# A minibinder against a Chloroflexota acyltransferase-domain protein

The starting design is a 67-residue helical minibinder set against a phospholipid/glycerol acyltransferase domain-containing protein from Chloroflexota. Its helix 1 lies across a largely hydrophobic face of the target, flanked by helices 2 and 4.

Target: MIARQKPELRILGREFIPAHSPCVITFNHYHRPGFQAWWLALGVAAVVKEEMHWVITSELTFPGNWYAFVGRPLSRWVLRKMAHTYTFTGMPPMPPRPQDAGARAVAVRQVLSYIKYTENPMLGLAPEGGDNPDGIVCMPAPGLGRFGLLLAGAGLSIVPVGAYESDGSFCLRFGPKYELKVPAGLSARQKDLQAARIIMQNIANLLPTSLRGDFE

Starting design: QHLTRSQLALIIMMIFENYGHHGALFEILEAFSDDDGRISIEDLVKILKKNGVDPEVVRFIEKVLSQ

Here is the predicted structure of the unmutated complex.
Amino acid sequence: MIARQKPELRILGREFIPAHSPCVITFNHYHRPGFQAWWLALGVAAVVKEEMHWVITSELTFPGNWYAFVGRPLSRWVLRKMAHTYTFTGMPPMPPRPQDAGARAVAVRQVLSYIKYTENPMLGLAPEGGDNPDGIVCMPAPGLGRFGLLLAGAGLSIVPVGAYESDGSFCLRFGPKYELKVPAGLSARQKDLQAARIIMQNIANLLPTSLRGDFE
Amino acid sequence: QHLTRSQLALIIMMIFENYGHHGALFEILEAFSDDDGRISIEDLVKILKKNGVDPEVVRFIEKVLSQ
């Protein structure tokens, strides 16, 4: 639990924090015992002054214990209120399973609808999709790069954020905005891999070397 | 100062997943309903303290939201 240590929040690269522009804020899934991805998202949401739409895995949006909760009248009221107030899209678990194809398509359509009907769409995304045991960045599951290209095609730039701890501080380092592009002539699989690598390399560049994994 | 809807949603998910303070969840949602879907940082902190959320967690949430 975070309370075991009192990390100071440090925001680095404040000049790169997006103000009012269509973008996807991408950050690594930093993790250690007592610290969880929700704190990363909250930190980003606290410094980005615009309302954001979060794309997160279904185990974070609707964890298994919610199913037991849903069967009660109070829980239905809670879920209805959350559905009206939440700016979330839940993605099925990674790696992709065939039984989730319909739910994934619904999630993608929800994101595209948000972008279409929002004057200033701002998304939050952790491309890795889950905690790594050592907090070291890793290549996302297949499909993440293609999703990034879909968002770029819808007009969204990418703002990378590196999340790490240093000297008792929890750091969020914002980096320069970029346009996601891949070379012409690539197969669909090659486009996915290349886009995912670009996304992760831009995040890794903002991290201490020890957390960069294969993205040095 | 008031929470954005995404900040509120993230705090609700943290409370459900990590701490099990369902009484706090009910009070947060009730306060949110009372003010056109908005809740102040001050009111959130009061609710968390009242429901016995660890003071260190409450201080960190307050610090993060005050950025």
């Amino acid at each position: 639990m975070i309370a075991r240590q009192k990390p100071e929040l440090r925001i680095l690269g404040r000049e790169f924090i997006p103000a009012h522009s269509p973008c996807v804020i991408t950050f690594n899934h930093y993790h250690r015992p007592g610290f969880q991805a929700w704190w990363l998202a909250l930190g980003v949401a606290a410094v980005v002054k615009e309302e954001m739409h979060w794309v997160i895995t279904s185990e974070l949006t609707f964890p298994g214990n919610w199913y037991a909760f849903v069967g009660r009248p109070l829980s239905r009221w809670v879920l209805r209120k959350m559905a009206h107030t939440y700016t979330f899209t839940g993605m099925p678990p990674m790696p992709p399973r065939p039984q989730d194809a319909g739910a994934r398509a619904v999630a993608v359509r929800q994101v595209l609808s948000y972008i279409k009907y929002t004057e200033n769409p701002m998304l939050g995304l952790a491309p890795e999709g889950g905690d790594n045991p050592d907090g070291i960045v890793c290549m996302p599951a297949p499909g993440l790069g293609r999703f990034g290209l879909l968002l770029a095609g819808a007009g969204l730039s990418i703002v990378p954020v590196g999340a790490y701890e240093s000297d008792g501080s929890f750091c969020l380092r914002f980096g320069p905005k970029y346009e996601l592009k891949v070379p012409a002539g690539l197969s669909a699989r090659q486009k996915d891999l290349q886009a995912a690598r670009i996304i992760m390399q831009n995040i890794a560049n903002l991290l201490p070397t020890s957390l960069r994994g294969d993205f040095e | 100062q008031h929470l954005t809807r995404s900040q509120l949603a993230l705090i609700i998910m943290m409370i459900f997943e990590n701490y099990g303070h369902h009484g706090a969840l009910f009070e947060i949602l009730e306060a949110f309903s009372d003010d056109d879907g908005r809740i102040s940082i001050e009111d959130l902190v009061k609710i968390l303290k009242k429901n016995g959320v660890d003071p260190e967690v409450v201080r960190f949430i307050e610090k993060v939201l005050s950025q």

On binder helix 1, Leu10, Met13 and Met14 gather around target Trp38. On helix 4, Val57, Phe60 and Ile61 meet target Trp39, while the backbone at the start of helix 1 hydrogen-bonds to target Glu51.

All structures and outcomes here come from computation, not experiment. Each trial makes swaps in the best binder so far, called the baseline, and is compared with it.

## Helices 1 and 4

Trial 1: What does F16Y/N18E do to the starting design?

Result: Predicted binding is improved. Binder Tyr16 keeps the old ring's contact with target Phe69 and trades target Trp66 for Leu60. Binder Glu18 gives up the asparagine's hydrogen bond to target Gln36 and only grazes the surface. These contacts do not clearly explain the gain. Both swaps enter the baseline.

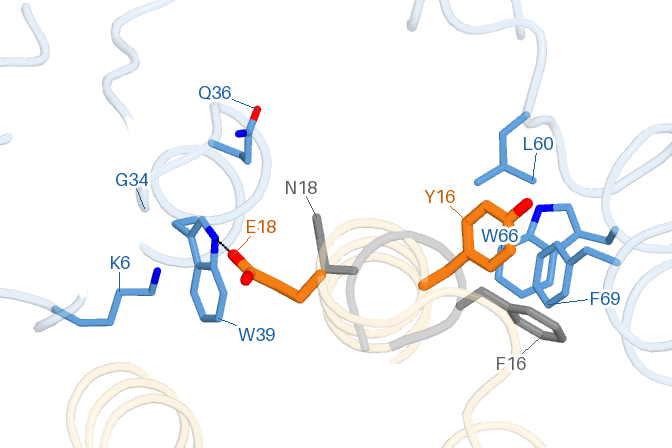
F16Y/N18E near target Gln36, Leu60, Trp66 and Phe69, with old side chains gray, new ones orange and target residues blue. In every panel, a dashed line is a polar contact in that particular model; the description keeps to bonds found in a majority of the models.

Trial 2: How does V64I fare in helix 4?

Result: The calculation favors it, and it is kept. Binder Ile64 retains the valine's contacts with target Leu9 and Leu42 and also reaches Trp39. Isoleucine is branched like valine but one carbon larger, so it probably fills this hydrophobic space more fully.

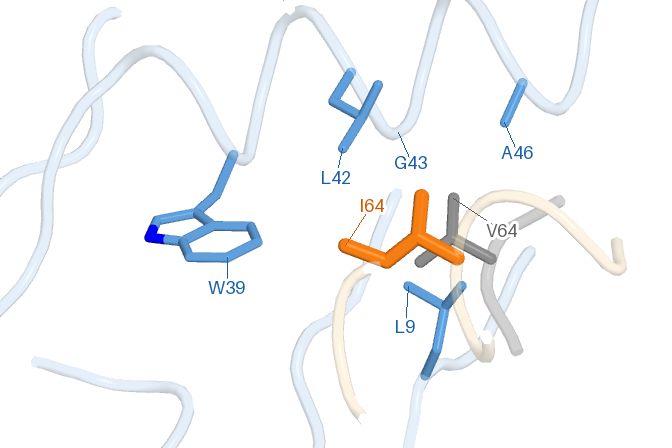
V64I among target Leu9, Trp39 and Leu42.

Trial 3: What follows from E18D/F60M?

Result: Predicted binding is reduced, so the baseline stands. The shorter binder Asp18 nearly loses touch with target Met1. Binder Met60 still meets target Pro7 and Trp39, exchanging Ala3 for Ile2 and Phe170. A flat ring may suit the proline and tryptophan better than a flexible chain, though either swap could be responsible.

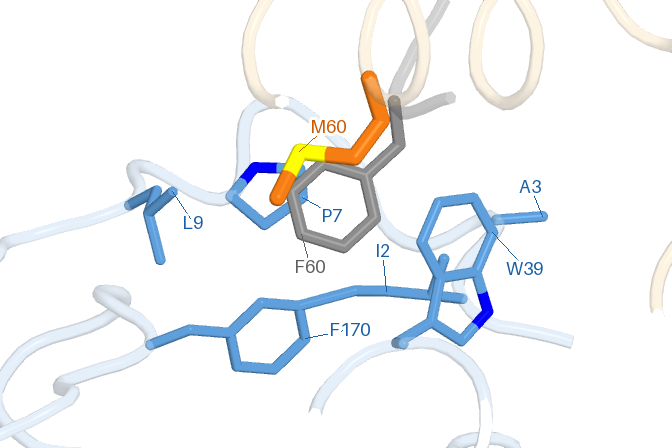
F60M beside target Ile2, Pro7, Trp39 and Phe170.

## The middle of helix 1 and its surroundings

Trial 4: What happens with M14I/E17D?

Result: The pair is favored and joins the baseline. Binder Ile14 touches target Trp38 and Trp39, as methionine does, and adds Leu42. Binder Asp17 stays against target Trp38 but loses the glutamate's hydrogen bond to it. Snugger hydrophobic packing may outweigh that loss, although the swaps are not tested separately.

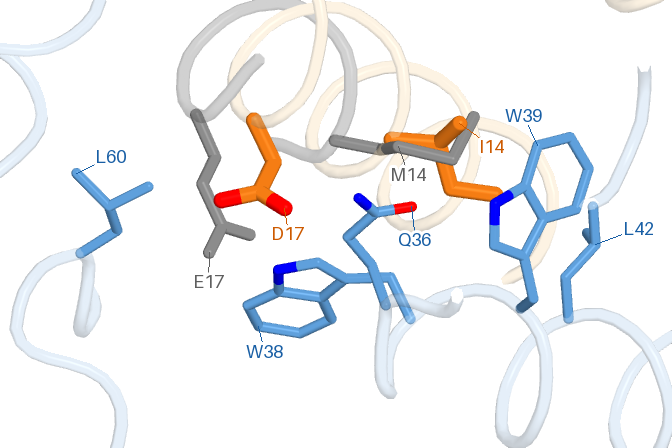
M14I/E17D with target Trp38, Trp39 and Leu42.

Trial 5: How does the calculation treat I14N/E56M?

Result: It is strongly disfavored and is dropped. Binder Asn14 hydrogen-bonds to the backbone of target Trp38 but loses Leu42, and burying a polar amide here is probably costly. Binder Met56 only brushes target Arg4 and Lys6, against which the glutamate rests in the baseline. The salt bridge from binder Asp54 to target Arg4 also disappears.

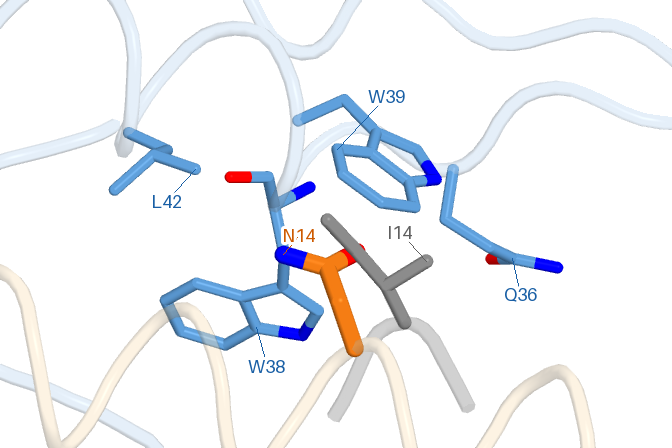
I14N beside target Trp38, Trp39 and Leu42.

Trial 6: What is the effect of L10M/I14L?

Result: Predicted binding is reduced, and neither swap stays. Both new side chains touch the same target residues as the old ones, so their partners do not explain the decline. Shape might: leucine branches farther from the backbone than isoleucine and could sit less comfortably against target Trp38 and Trp39.

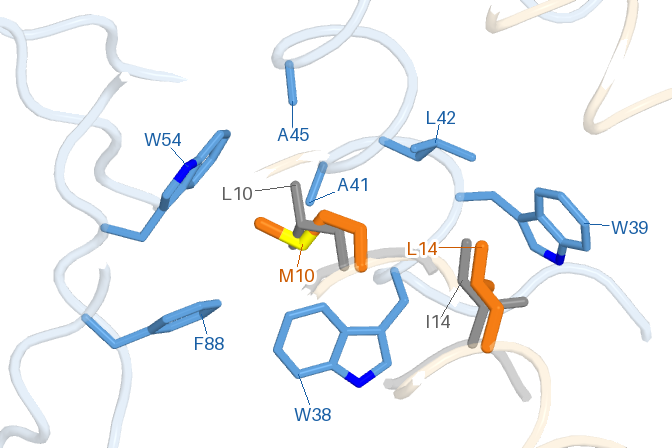
L10M/I14L among target Trp38, Trp39, Leu42, Trp54 and Phe88.

Trial 7: What comes of L10A/E56Q?

Result: Predicted binding is about unchanged, and the baseline is retained. Binder Ala10 keeps target Ala41 and Leu42 but no longer reaches Trp38, Trp54 or Phe88. Binder Gln56 keeps target Arg4 and lets go of Lys6. The leucine's aromatic contacts may therefore matter less than its central location suggests.

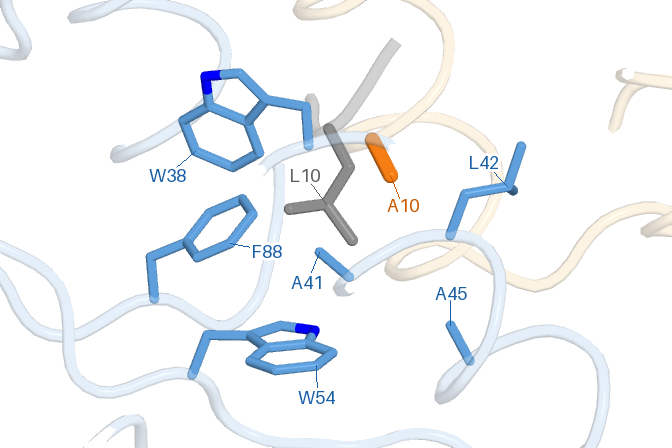
L10A with target Trp38, Ala41, Leu42, Trp54 and Phe88.

## The ends of helix 1 and the binder's tail

Trial 8: How does E18Q/H21N compare with the baseline?

Result: The calculation disfavors it, so it is set aside. Binder Gln18 leaves target Met1 and hydrogen-bonds to target Trp39 and the Gly34 backbone. Binder Asn21 loses the histidine's faint contact with target Phe69. The new bonds may not repay losses elsewhere, including the salt bridge between binder Asp54 and target Arg4.

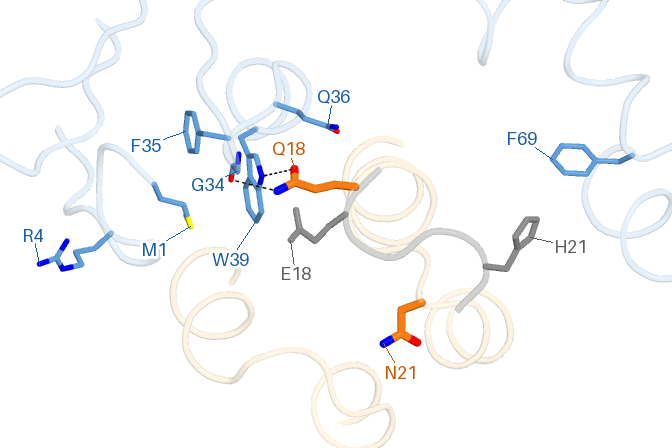
E18Q/H21N near target Met1, Gly34, Trp39 and Phe69.

Trial 9: What does R5E/A9L do near the start of helix 1?

Result: Predicted binding is greatly reduced, and the pair is discarded. Binder Arg5 rests on target Glu51 and hydrogen-bonds to it through the backbone, whereas Glu5 brings a like charge close. Binder Leu9 adds target Met82 and Thr87 to the alanine's contact with Phe88. Charge repulsion seems the likelier cause, though it is not isolated.

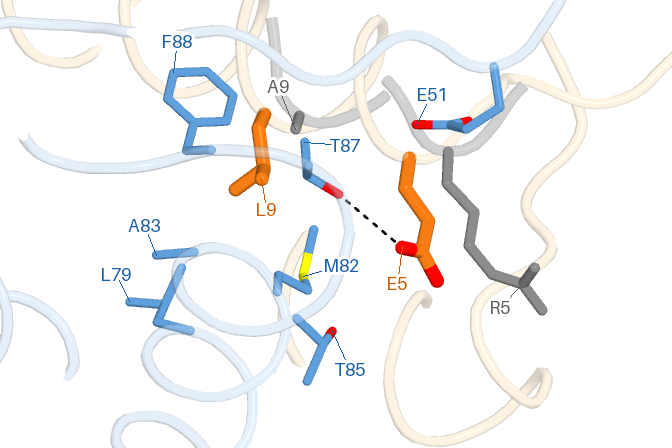
R5E/A9L beside target Glu51, Met82, Thr87 and Phe88.

Trial 10: How does R59M/Q67M fare?

Result: The calculation has no clear preference, so the baseline holds. Binder Met59 loses the arginine's glancing contact with target Lys6. Binder Met67 keeps target Leu9 and Val47 and gains Ile11 and Gly43, but lacks the glutamine's hydrogen bonds to target Arg14 and Lys49. Added nonpolar contact may offset the lost bonds.

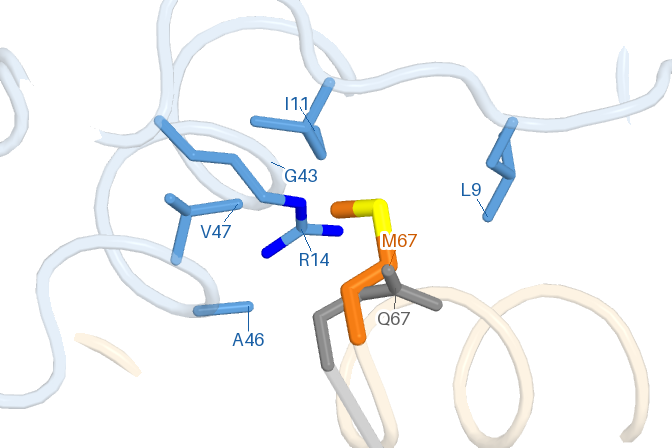
Q67M among target Leu9, Ile11, Arg14 and Val47.

Trial 11: What follows from Y19L alone?

Result: Predicted binding is reduced, and the tyrosine stays. Binder Tyr19 merely skims target Arg4, while Leu19 settles against target Met1. That exchange offers no obvious reason for the decline, but it shows that a residue with little direct contact is not always free to change.

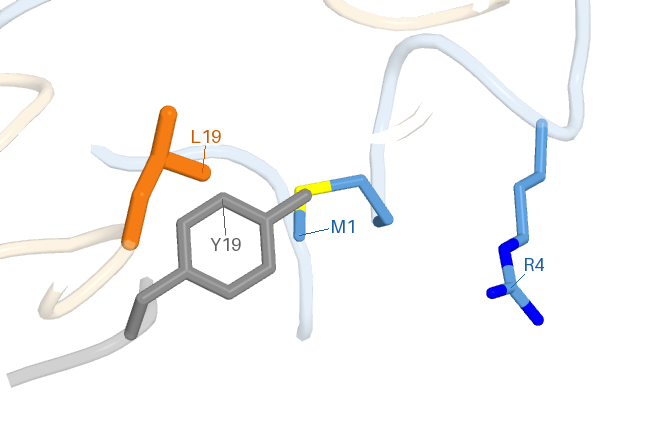
Y19L near target Met1 and Arg4.

## The aromatic face and its polar borders

Trial 12: What happens with T4N/I14F?

Result: The pair is heavily disfavored and is not kept. Binder Asn4 touches target Glu51 as threonine does, but the backbone hydrogen bonds from binder Arg5 and Ser6 to that glutamate vanish. Binder Phe14 meets target Trp38 and Trp39 yet misses Leu42. An oversized ring, a disturbed helix start or both could be responsible.

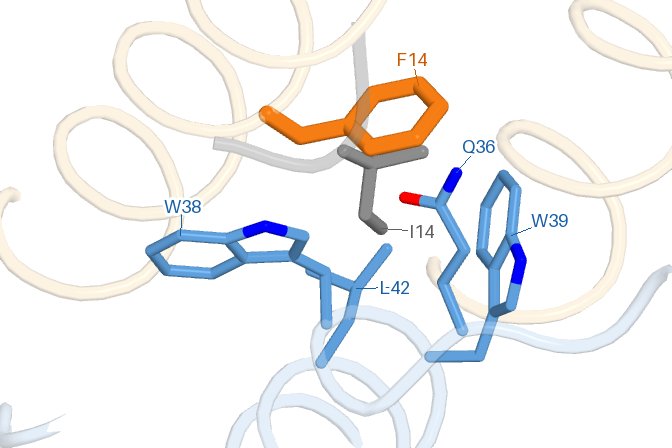
I14F against target Trp38, Trp39 and Leu42.

Trial 13: What does E56D do in helix 4?

Result: Predicted binding is essentially unchanged, so the glutamate remains. Binder Asp56 stays against target Arg4 and turns the contact with target Lys6 into a salt bridge. Such pairs often yield little where water competes for the charges, which may be the case here.

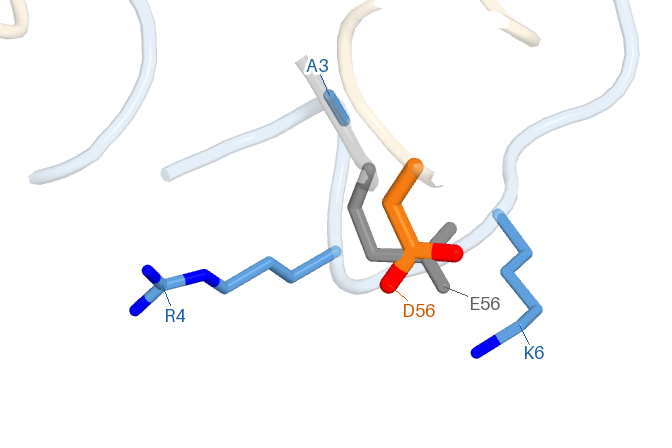
E56D beside target Ala3, Arg4 and Lys6.

Trial 14: How does the calculation treat Y16E?

Result: It is neither favored nor disfavored, and is not adopted. In this baseline binder Tyr16 has no lasting partner. Glu16 reaches target Arg72 and hydrogen-bonds to target Ser75 and the Leu74 backbone. Meanwhile binder Leu10 loses target Trp54 and Phe88, so gains and losses along the helix may cancel.

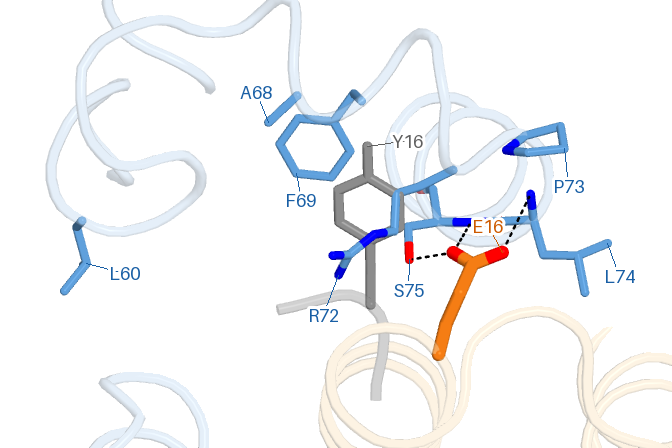
Y16E near target Arg72, Leu74 and Ser75.

Trial 15: What is the effect of M13Y/I14A?

Result: Predicted binding is sharply reduced, leaving the baseline in place. Binder Tyr13 adds target Thr61 and Phe62 to the methionine's contact with Trp38, while binder Ala14 falls short of target Leu42. The whole binder shifts, losing contacts with target Met1 and Arg4. Moving bulk from one position to its neighbor may unseat the helix.

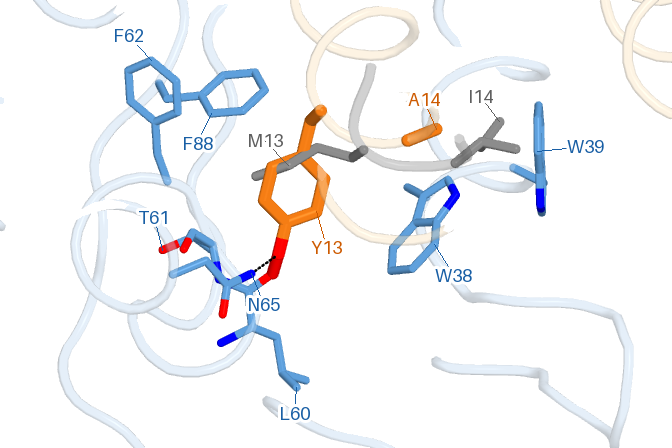
M13Y/I14A with target Trp38, Trp39, Thr61 and Phe62.

Trial 16: What comes of A9F/F26K?

Result: Predicted binding is improved, and both swaps are carried forward. Where binder Ala9 touches only target Phe88, Phe9 also reaches target Ile56, Thr61, Trp66, Met82 and Thr87. On helix 2, Lys26 gives up the old ring's contact with target Val70 and finds no stable partner. Filling the mostly hydrophobic pocket around position 9 is a plausible explanation, though the lysine's share is unknown.

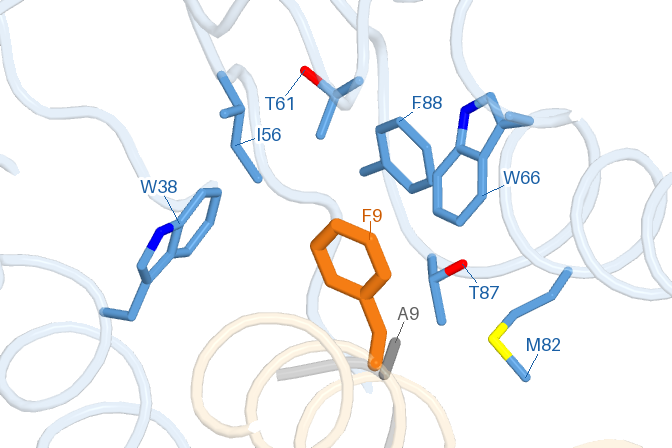
A9F among target Ile56, Thr61, Trp66, Met82, Thr87 and Phe88.

Trial 17: How does E56D fare on this baseline?

Result: Predicted binding is again about unchanged, and the swap is left out. As before, binder Asp56 keeps the glutamate's contact with target Arg4 and forms a salt bridge with target Lys6. This basic patch appears to accept either acid.

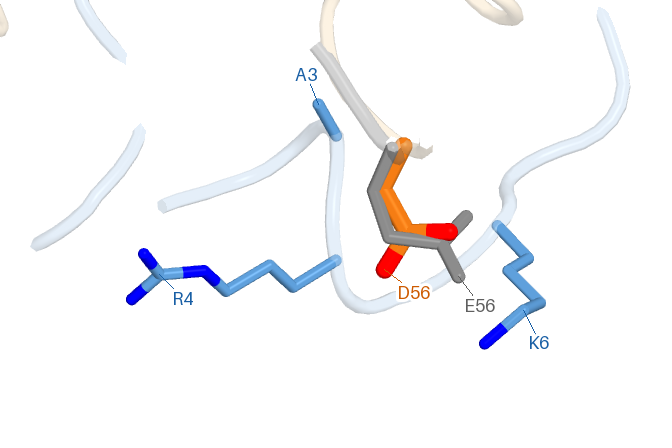
E56D with target Ala3, Arg4 and Lys6.

Trial 18: What does S6H/Q67Y do?

Result: The calculation strongly disfavors the pair, and it is rejected. Binder His6 keeps the serine's hydrogen bond to the target Met52 backbone but loses those to target Glu51 and Trp54, and binder Arg5 also parts from Glu51. Binder Tyr67 trades hydrogen bonds with target Arg14 and Lys49 for bonding to the target Ile11 backbone. Since binder Met67 loses the same bonds without evident cost in trial 10, crowding at position 6 is the likelier cause, though unproven.

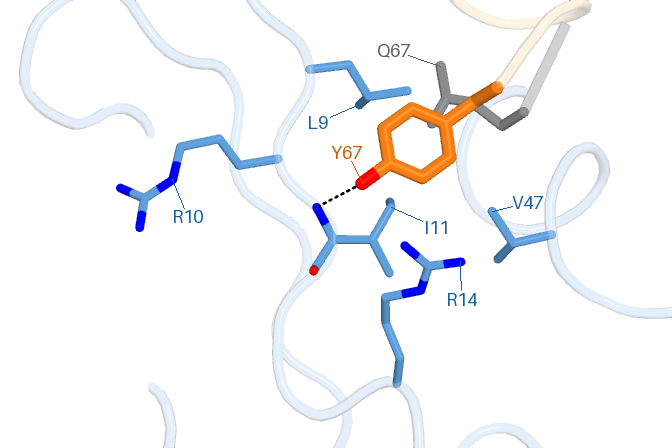
Q67Y beside target Leu9, Ile11 and Arg14.

## The interface as a whole

The best design is the baseline from trial 16, carrying A9F/M14I/F16Y/E17D/N18E/F26K/V64I. Its predicted binding is greatly improved over the start, and its interface is modelled with confidence.

Final design: QHLTRSQLFLIIMIIYDEYGHHGALKEILEAFSDDDGRISIEDLVKILKKNGVDPEVVRFIEKILSQ

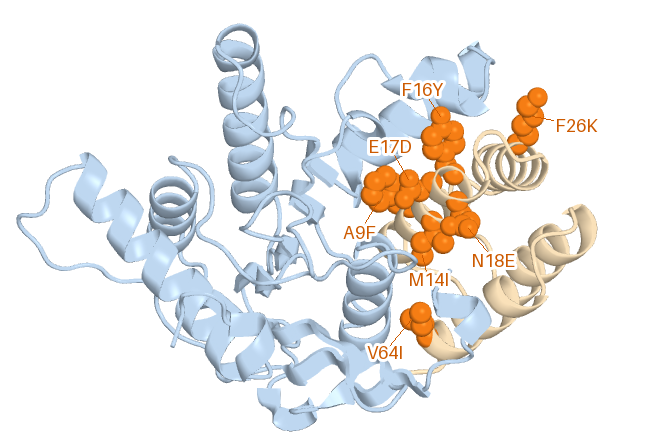
The final complex, with the target pale blue, the binder pale orange and side chains that differ from the start as orange spheres.

The predictions favor well-fitted hydrophobic side chains around target Trp38, Trp39 and Leu42. Isoleucine at binder position 64 has the most direct support. Isoleucine also appears best at 14, where designs with asparagine, alanine, phenylalanine or even leucine are disfavored, though always alongside another swap. Paired trials likewise point to phenylalanine at 9, in the pocket by target Met82 and Phe88, and at 60, against target Pro7 and Trp39.

At the borders, the predictions favor keeping binder Thr4, Arg5 and the small, polar Ser6 by target Glu51, along with binder Glu18 and Tyr19 near the target's N-terminus. Binder positions 10, 16, 56 and 67 tolerate some change. The changes to avoid, by these calculations, are negative charge or added bulk beside target Glu51, a polar or ill-fitting side chain at binder position 14, and new hydrogen bonds that come at the expense of central packing.